Side-chain substitutions in a minibinder against an SH3 domain-containing protein

The target is an SH3 domain-containing protein from Gammaproteobacteria.

Target sequence: MKYVVIQAHRSGYPRPIRVAKGDLLEIGQRYEGNESWLDWYLCTCAGQEPGWIPAQLIERVGVAQGRALEHYSAHELDVDPGQQVLALLPMNGWLWCRRAGNGELGWLPLEKLQLLE

Starting binder: QDLLAQLKEALEELRAQNPDLSESSFEAIRKEAFRHFISAVMEGAFDEEDEESSKEVPVTHRGRTYTFEMRYAGGRLTVRLLQ

Co-folded model of the target and the binder:
Amino acid sequence: MKYVVIQAHRSGYPRPIRVAKGDLLEIGQRYEGNESWLDWYLCTCAGQEPGWIPAQLIERVGVAQGRALEHYSAHELDVDPGQQVLALLPMNGWLWCRRAGNGELGWLPLEKLQLLE
Amino acid sequence: QDLLAQLKEALEELRAQNPDLSESSFEAIRKEAFRHFISAVMEGAFDEEDEESSKEVPVTHRGRTYTFEMRYAGGRLTVRLLQ
């Protein structure tokens, strides 16, 4: 679904978590989504700051240990009002978006976007 | 409405069509399907420049394959069960 940016967004994290398939994870705090099967876990991957990863992408291999099942990025887009994005996946007040024009993928908070249809 | 709600509905349809599935088998299929759909979306598998595109998502459990279709058209992603 297409949205227009109505408030500028800048990432608050200079180094968002990024994991590759097979990376080992330390699994921490659970965040419950609106649906119980849409949980997130705060994970640590060696050499990186902690970040939220969807439960569906984590293979639990111990009590607090896991392995990334797929590539995942917590990257956020830097956008200004008037720019357009295609929203692909909604999660807990955030949207995984593709920026019009350059195709960059990243998270944006829904509150800074307005639906165009 | 959103992609995740549509995935949930498609999975309930699959369960209704396969009443012999155990709860554990259905759970395994659900986890596998969601993993594939989230991964495809995060990779940006759909090109806005195409007016319409689709991807079949096969999920195999104990020798049987259940196939979903993820479709992009008119600025929307949709999901349905094929078999």
């Amino acid at each position: 679904m297409k949205y227009v940016v109505i408030q500028a967004h800048r990432s608050g994290y200079p180094r968002p978590i990024r994991v590759a398939k097979g990376d080992l994870l330390e699994i921490g705090q659970r965040y419950e989504g609106n649906e119980s099967w849409l949980d997130w876990y705060l994970c640590t991957c060696a050499g990186q700051e902690p970040g939220w990863i969807p439960a569906q992408l984590i293979e639990r291999v111990g009590v607090a240990q896991g392995r990334a099942l797929e590539h995942y990025s917590a990257h956020e887009l830097d956008v200004d009002p008037g720019q357009q994005v295609l929203a692909l996946l909604p999660m807990n007040g955030w949207l995984w978006c593709r920026r019009a024009g350059n195709g960059e993928l990243g998270w944006l908070p829904l509150e800074k976007l307005q639906l165009l249809e | 409405q959103d992609l995740l709600a549509q995935l949930k509905e498609a999975l309930e349809e699959l369960r209704a069509q396969n009443p012999d599935l155990s709860e554990s088998s259905f759970e395994a299929i659900r986890k596998e399907a969601f993993r594939h759909f989230i991964s495809a979306v995060m990779e940006g598998a759909f090109d806005e420049e195409d007016e319409e595109s689709s991807k079949e998502v096969p999920v195999t459990h104990r020798g049987r394959t259940y196939t979903f279709e993820m479709r992009y058209a008119g600025g929307r992603l949709t999901v349905r069960l094929l078999q």

All structures and binding outcomes here are predicted, and none is measured.

Step 1. Consider p.Ser39Asn with p.Glu43Trp, which together improve predicted binding. In the binder's second helix, Glu43 sits near the like-charged target Glu70. Trp43 instead packs against target His71, Tyr72, Ser73, Trp96 and Leu105 and hydrogen-bonds to the His71 backbone. Asn39 touches target Glu70 without serine's hydrogen bond. Aromatic packing in place of repulsion plausibly explains the gain. This design becomes the parent, the best so far, on which further substitutions are made.

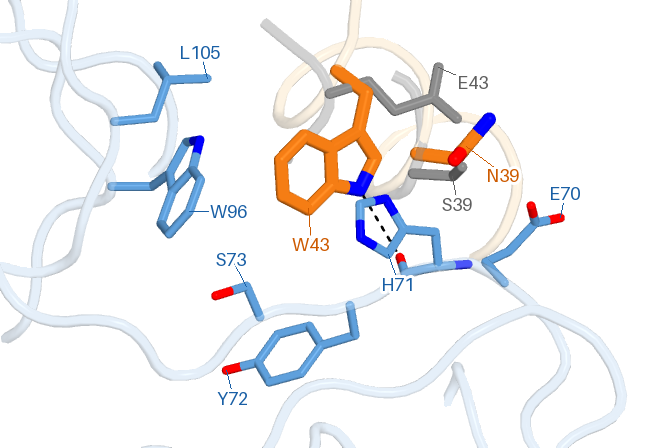
Substitutions p.Glu43Trp and p.Ser39Asn (old side chains gray, new orange) with target Glu70, His71, Tyr72, Trp96 and Leu105 (blue). Only one of the repeated predictions is pictured each time, with dashes for its possible hydrogen bonds; the discussion ignores those that don't recur across predictions.

Step 2. Let's turn to p.Glu48Gln and p.Tyr72Trp. They help modelled binding. Binder loop residue 48 moves from target Leu86 to Arg98, while the binder's larger Trp72 settles against Leu86. Binder Lys31 also gains a salt bridge to target Glu59, although Lys8 loses one to target Glu35. Neither substitution can be credited alone, and both are kept.

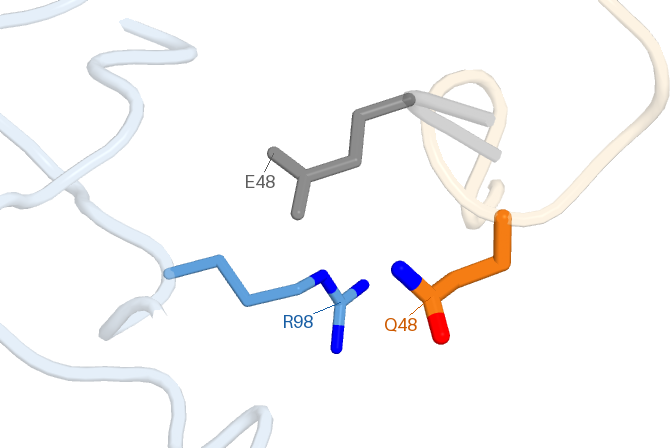
Substitution p.Glu48Gln beside target Arg98, with the old binder laid onto the new pose.

Step 3. The predicted effect of p.Arg35Leu with p.Asp47Arg is greatly reduced engagement. In the parent, Arg35 lies against target Lys21, Leu69 and Glu70, and Asp47 forms a salt bridge with target Arg98. Arginine at 47 might repel that partner, but the variant cannot be placed reliably, so its contacts offer no explanation. The parent stands.

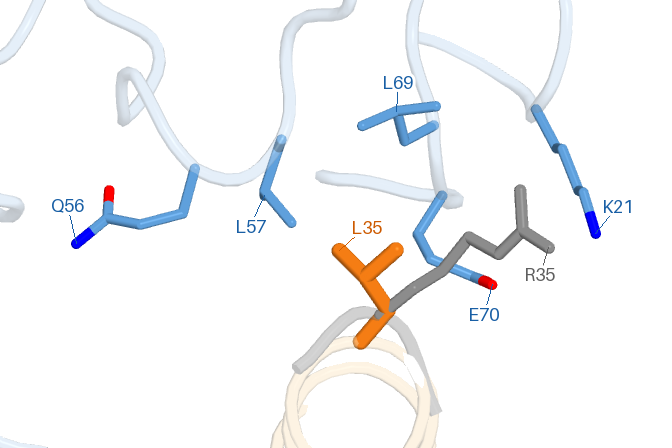
Substitution p.Arg35Leu with target Lys21, Leu57, Leu69 and Glu70.

Step 4. Per the model, p.Val41Leu probably boosts affinity. Valine touches target Leu88 and Leu89, whereas leucine touches only Leu89, so local contacts do not explain the gain. The longer side chain may seat the second helix better: binder Arg30 now reaches target Trp37, Lys8 regains target Glu35, and Lys31 trades target Glu59 and Leu69 for Gln56. Leu41 is carried forward.

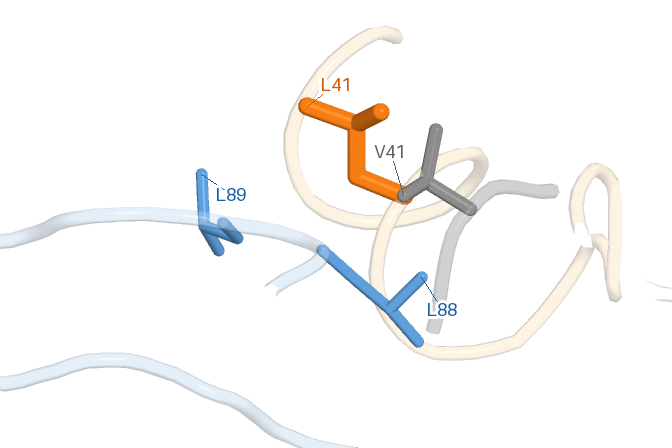
Substitution p.Val41Leu with target Leu88 and Leu89.

Step 5. Against the parent, p.Lys31Ala with p.Leu77Phe is computed to be far worse. Binder Lys31 rests on target Gln56 and hydrogen-bonds to the Ile58 backbone, while alanine only grazes Gln56. Binder strand position 77 has no stable target contact in either form. The lost lysine is a likely cause, though phenylalanine could also disturb the binder's fold. Both are discarded.

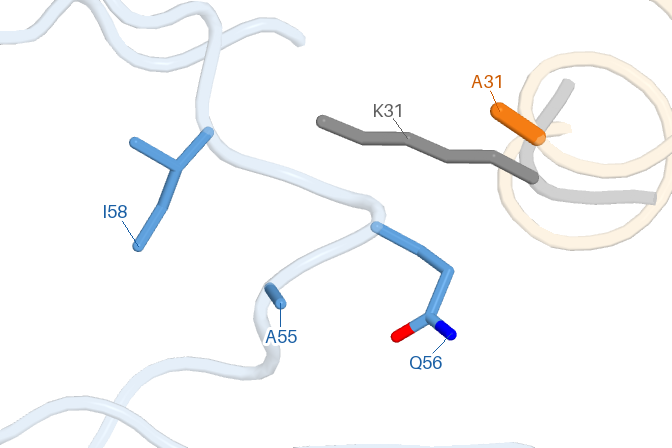
Substitution p.Lys31Ala with target Ala55, Gln56 and Ile58.

Step 6. Consider p.Leu3Phe with p.Asp47Leu, which worsen predicted binding. In the binder's first helix, Phe3 gains packing against target Leu89 and Pro90. Leu47, however, forfeits aspartate's salt bridge to target Arg98 and only brushes Leu86 and Leu88. The loop's losses appear to outweigh the new nonpolar contact, and neither substitution is kept.

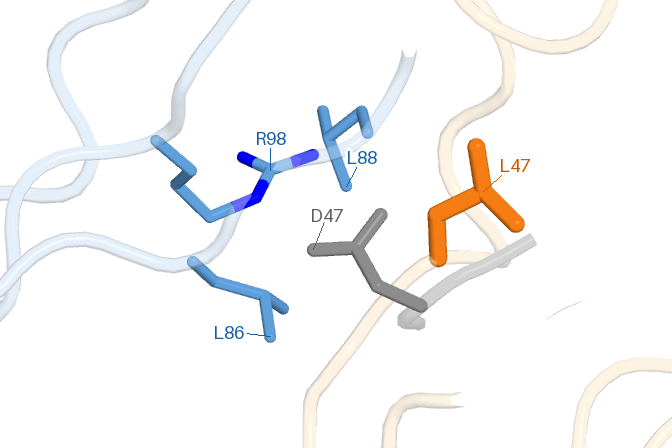
Substitution p.Asp47Leu with target Leu86, Leu88 and Arg98.

Step 7. Let's take p.Arg30Lys, p.Lys31Gln and p.Arg35Glu. They hurt modelled binding. The binder shifts: Lys30 leaves target Trp37, Gln31 exchanges target Gln56 and Ile58 for Leu69, and residue 35 pairs with target Lys21 instead of Glu70. The reversed charge finds a partner, but apparently does not repay the losses along the helix. The parent is unchanged.

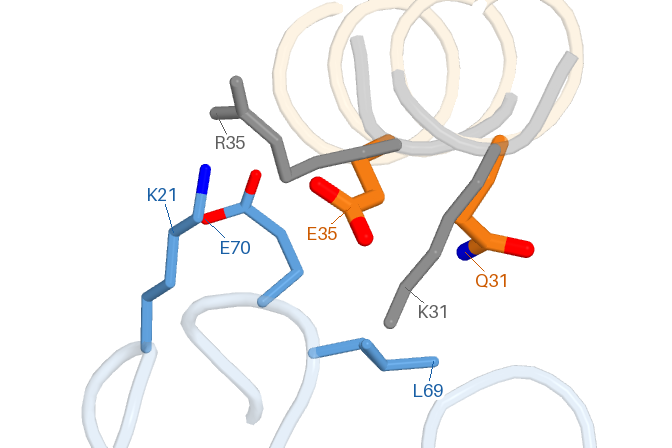
Substitutions p.Arg35Glu and p.Lys31Gln with target Lys21, Leu69 and Glu70, the old binder laid onto the new pose.

Step 8. The computed effect of p.Arg30Tyr, p.Lys31Asn and p.Phe34Asn is much weaker engagement. The parent's Phe34 lies against target Trp37, Leu38 and Gln56, with Arg30 and Lys31 alongside. No replacement holds a steady contact, the binder shifts, and its Arg35 loses the salt bridge to target Glu70. This cluster seems to anchor the helix, and the variant is dropped.

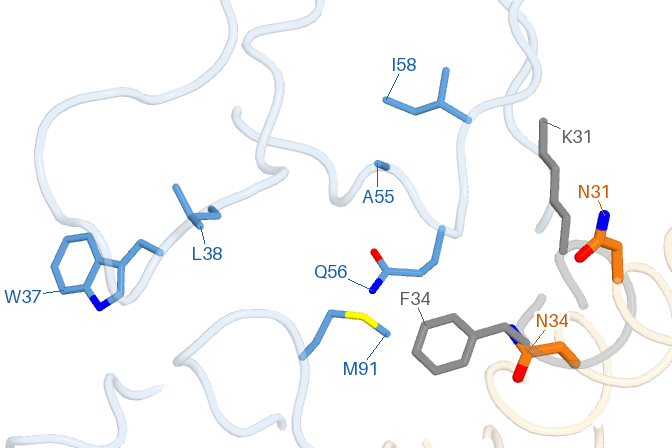
Substitutions p.Phe34Asn and p.Lys31Asn with target Trp37, Leu38, Gln56 and Ile58.

Step 9. Per the model, p.Leu41Phe with p.Trp43Phe probably lowers affinity sharply. No dependable arrangement of the complex emerges, so any reason is tentative. A ring at binder position 41 may crowd target Leu89, while Phe43 lacks the breadth and ring NH that tryptophan offers near target His71 and Trp96. Neither is retained.

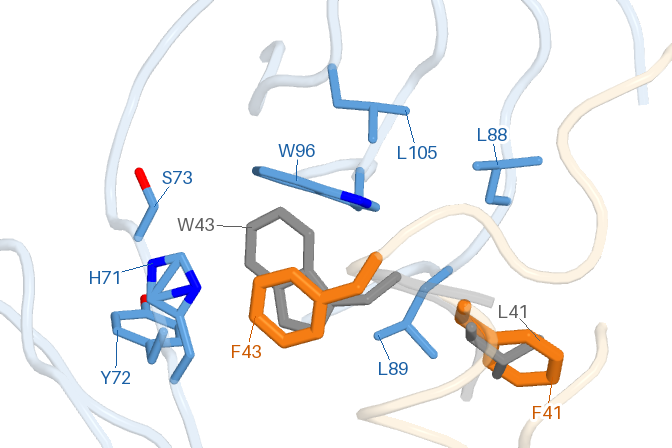
Substitutions p.Trp43Phe and p.Leu41Phe with target His71, Tyr72, Leu88, Leu89 and Trp96.

Step 10. Against the parent, p.Lys31Gly with p.Met42Arg is predicted to be far worse. Binder Met42 nestles among target Tyr72, Leu89, Trp96 and Trp107, a largely nonpolar site that probably resists a charge. Glycine removes the side chain that reaches target Ile58 and may loosen the helix. The variant's placement is too uncertain to test either idea, and it is set aside.

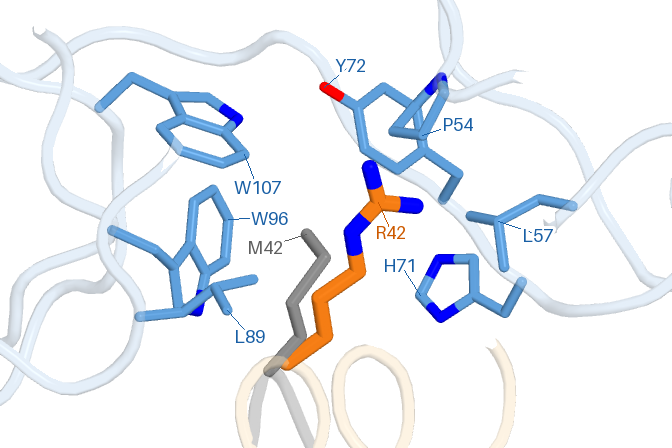
Substitution p.Met42Arg, laid onto the earlier pose, with target Tyr72, Leu89, Trp96 and Trp107.

Step 11. Consider p.Leu3Pro, p.Leu4Met and p.His36Phe, which together improve predicted binding. Both leucines only skim the target, whereas Pro3 meets target Pro90 and Met4 covers target Leu89 and Pro90. Phe36 just grazes target Glu70, where histidine has no steady contact. Closer nonpolar packing by the first helix is a plausible reason, though no substitution is isolated. All three enter the parent.

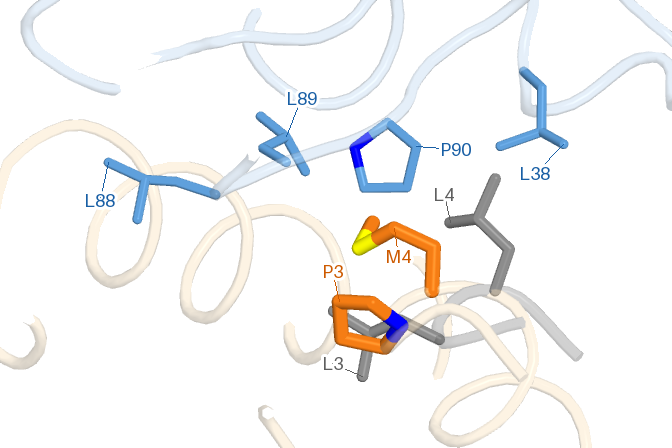
Substitutions p.Leu4Met and p.Leu3Pro with target Leu38, Leu88, Leu89 and Pro90.

Step 12. Let's look at p.Ile38Lys. It badly hurts modelled binding. Isoleucine fits among target Gln56, Leu57, Leu89 and Met91, and lysine keeps only Leu89. The binder shifts, and its Pro3 and Met4 lose their packing. This mostly hydrophobic site appears to reject a charged group, so Ile38 stays.

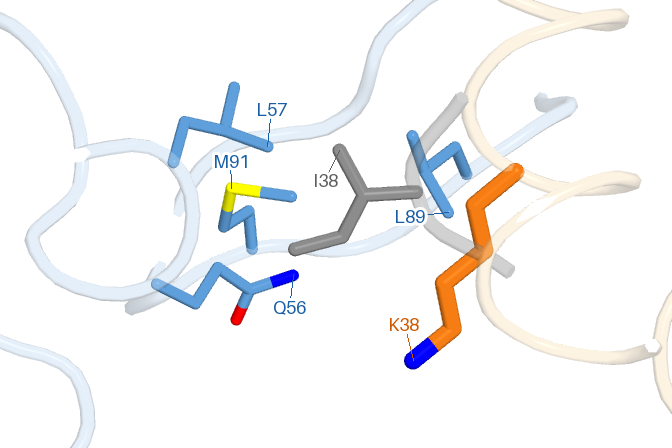
Substitution p.Ile38Lys with target Gln56, Leu57, Leu89 and Met91.

Step 13. The predicted effect of p.Lys31Asn with p.Trp43Thr is a large fall in engagement. Asn31 still touches target Gln56 but loses the hydrogen bond to Ile58. Thr43 keeps none of tryptophan's contacts around target His71 and Trp96. Both replacements are probably too short, though their shares cannot be separated. The parent stands.

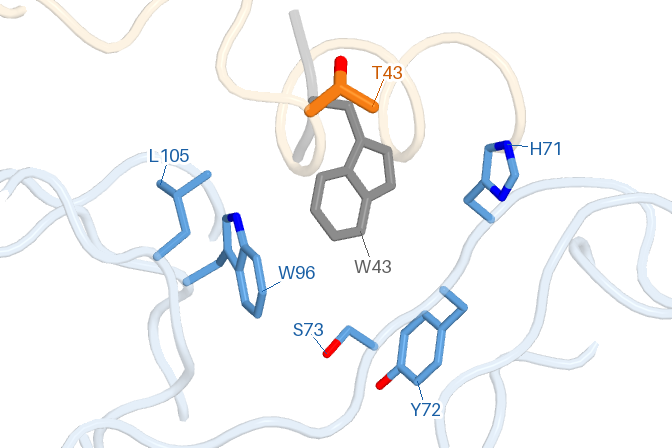
Substitution p.Trp43Thr with target His71, Tyr72, Ser73, Trp96 and Leu105.

Step 14. Per the model, p.Ala45Glu probably leaves affinity about the same. Either side chain at this loop position merely brushes target Arg98, and no salt bridge forms. An opposite charge nearby seems insufficient without the geometry to pair. Ala45 remains.

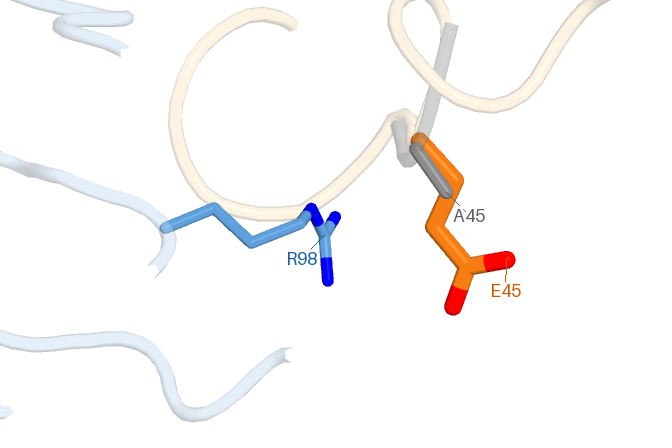
Substitution p.Ala45Glu with target Arg98.

Step 15. Against the parent, p.Lys8Phe with p.Arg30Ile is computed to be far worse. Both binder positions still touch target Trp37, but Phe8 cannot form lysine's salt bridge to target Glu35. That loss may contribute, yet step 2 improves despite losing the same bridge, so the contacts do not fully explain the drop. Both are discarded.

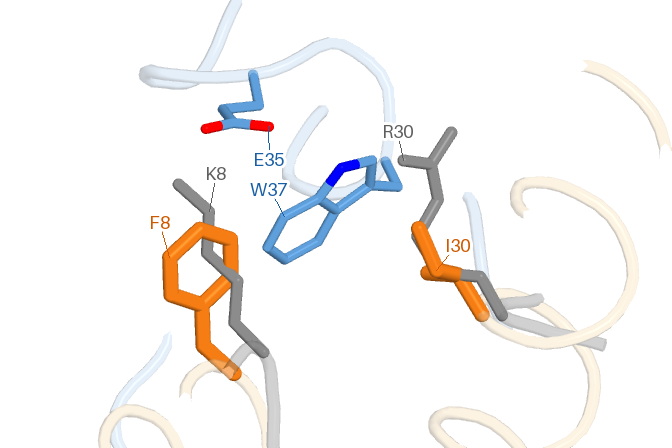
Substitutions p.Lys8Phe and p.Arg30Ile with target Glu35 and Trp37.

Step 16. Consider p.Arg30Ser, which worsens predicted binding. Arginine lies against target Trp37, while serine makes no lasting contact. This single change suggests that arginine's reach and flat, cationic end suit the indole ring, in keeping with the poorer variants carrying lysine, tyrosine or isoleucine here. Arg30 stays.

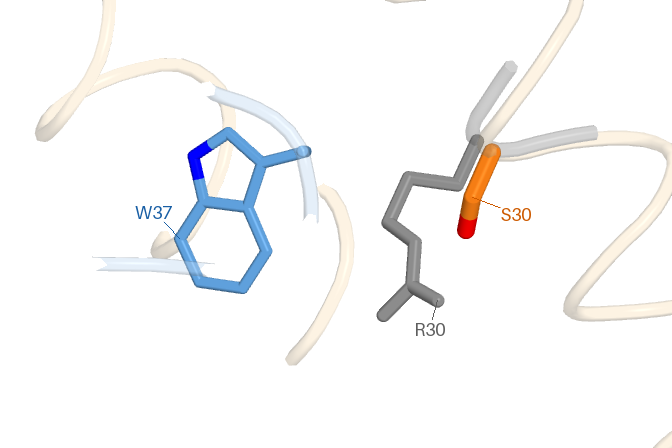
Substitution p.Arg30Ser with target Trp37.

Step 17. Let's examine p.Met4Ile. It leaves modelled binding essentially unchanged. Isoleucine covers target Leu89 and Pro90 as methionine does, although binder Pro3 loses its packing on Pro90. Either hydrophobic shape seems adequate, and the parent keeps Met4.

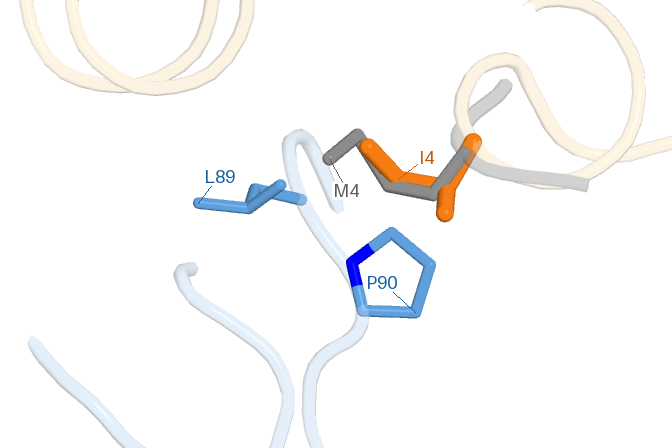
Substitution p.Met4Ile with target Leu89 and Pro90.

Step 18. The computed effect of p.Phe34Lys, p.Arg35Glu and p.Leu77Gly is reduced engagement. Lys34 loses target Trp37 and scarcely reaches Gln56. Binder Glu35 puts a like charge beside target Glu70, where arginine forms a salt bridge, and Gly77 gives up a faint contact with target Leu88. Lost aromatic packing and new repulsion are plausible causes. None is kept.

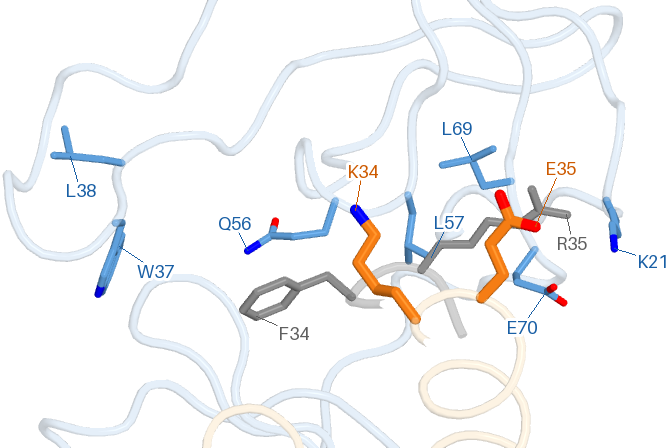
Substitutions p.Arg35Glu and p.Phe34Lys with target Trp37, Gln56, Leu69 and Glu70.

The best design is that of step 11, predicted to bind far better than the start. It carries p.Leu3Pro, p.Leu4Met, p.His36Phe, p.Ser39Asn, p.Val41Leu, p.Glu43Trp, p.Glu48Gln and p.Tyr72Trp.

Final binder: QDPMAQLKEALEELRAQNPDLSESSFEAIRKEAFRFFINALMWGAFDQEDEESSKEVPVTHRGRTYTFEMRWAGGRLTVRLLQ

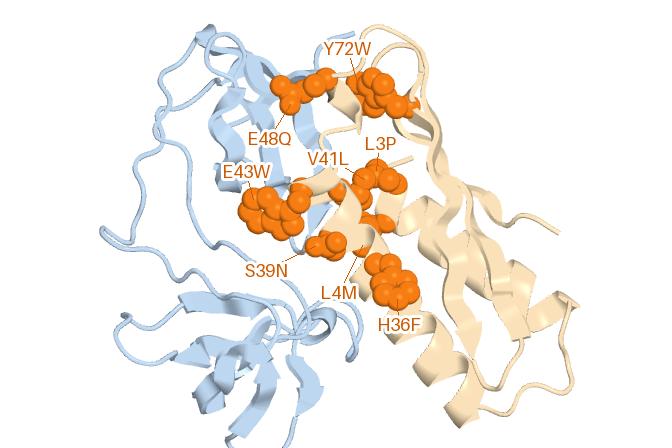
The final complex, target pale blue and binder pale orange, with side chains that differ from the start as orange spheres.

The predictions favor a binder whose second helix presents a nonpolar face: Phe34 against target Trp37, Ile38 and Leu41 around target Leu89, Met42 among the target's aromatic rings, and a broad Trp43 beside target His71 and Trp96. Small or moderate nonpolar residues at binder positions 3 and 4 extend this face over target Pro90.

Around it, they favor long basic side chains, with binder Lys8 at target Glu35, Arg30 at target Trp37, Lys31 at the target Ile58 backbone and Arg35 at target Glu70, plus an acidic Asp47 at target Arg98. They disfavor positive charge at 38 or 42, smaller residues at 30, 31 or 43, polar residues at 34, and removing or reversing the charges at 8, 35 and 47. Single substitutions support the preferences at 30, 38 and 41 and the tolerance at 4 and 45, while the rest are inferred from combined changes.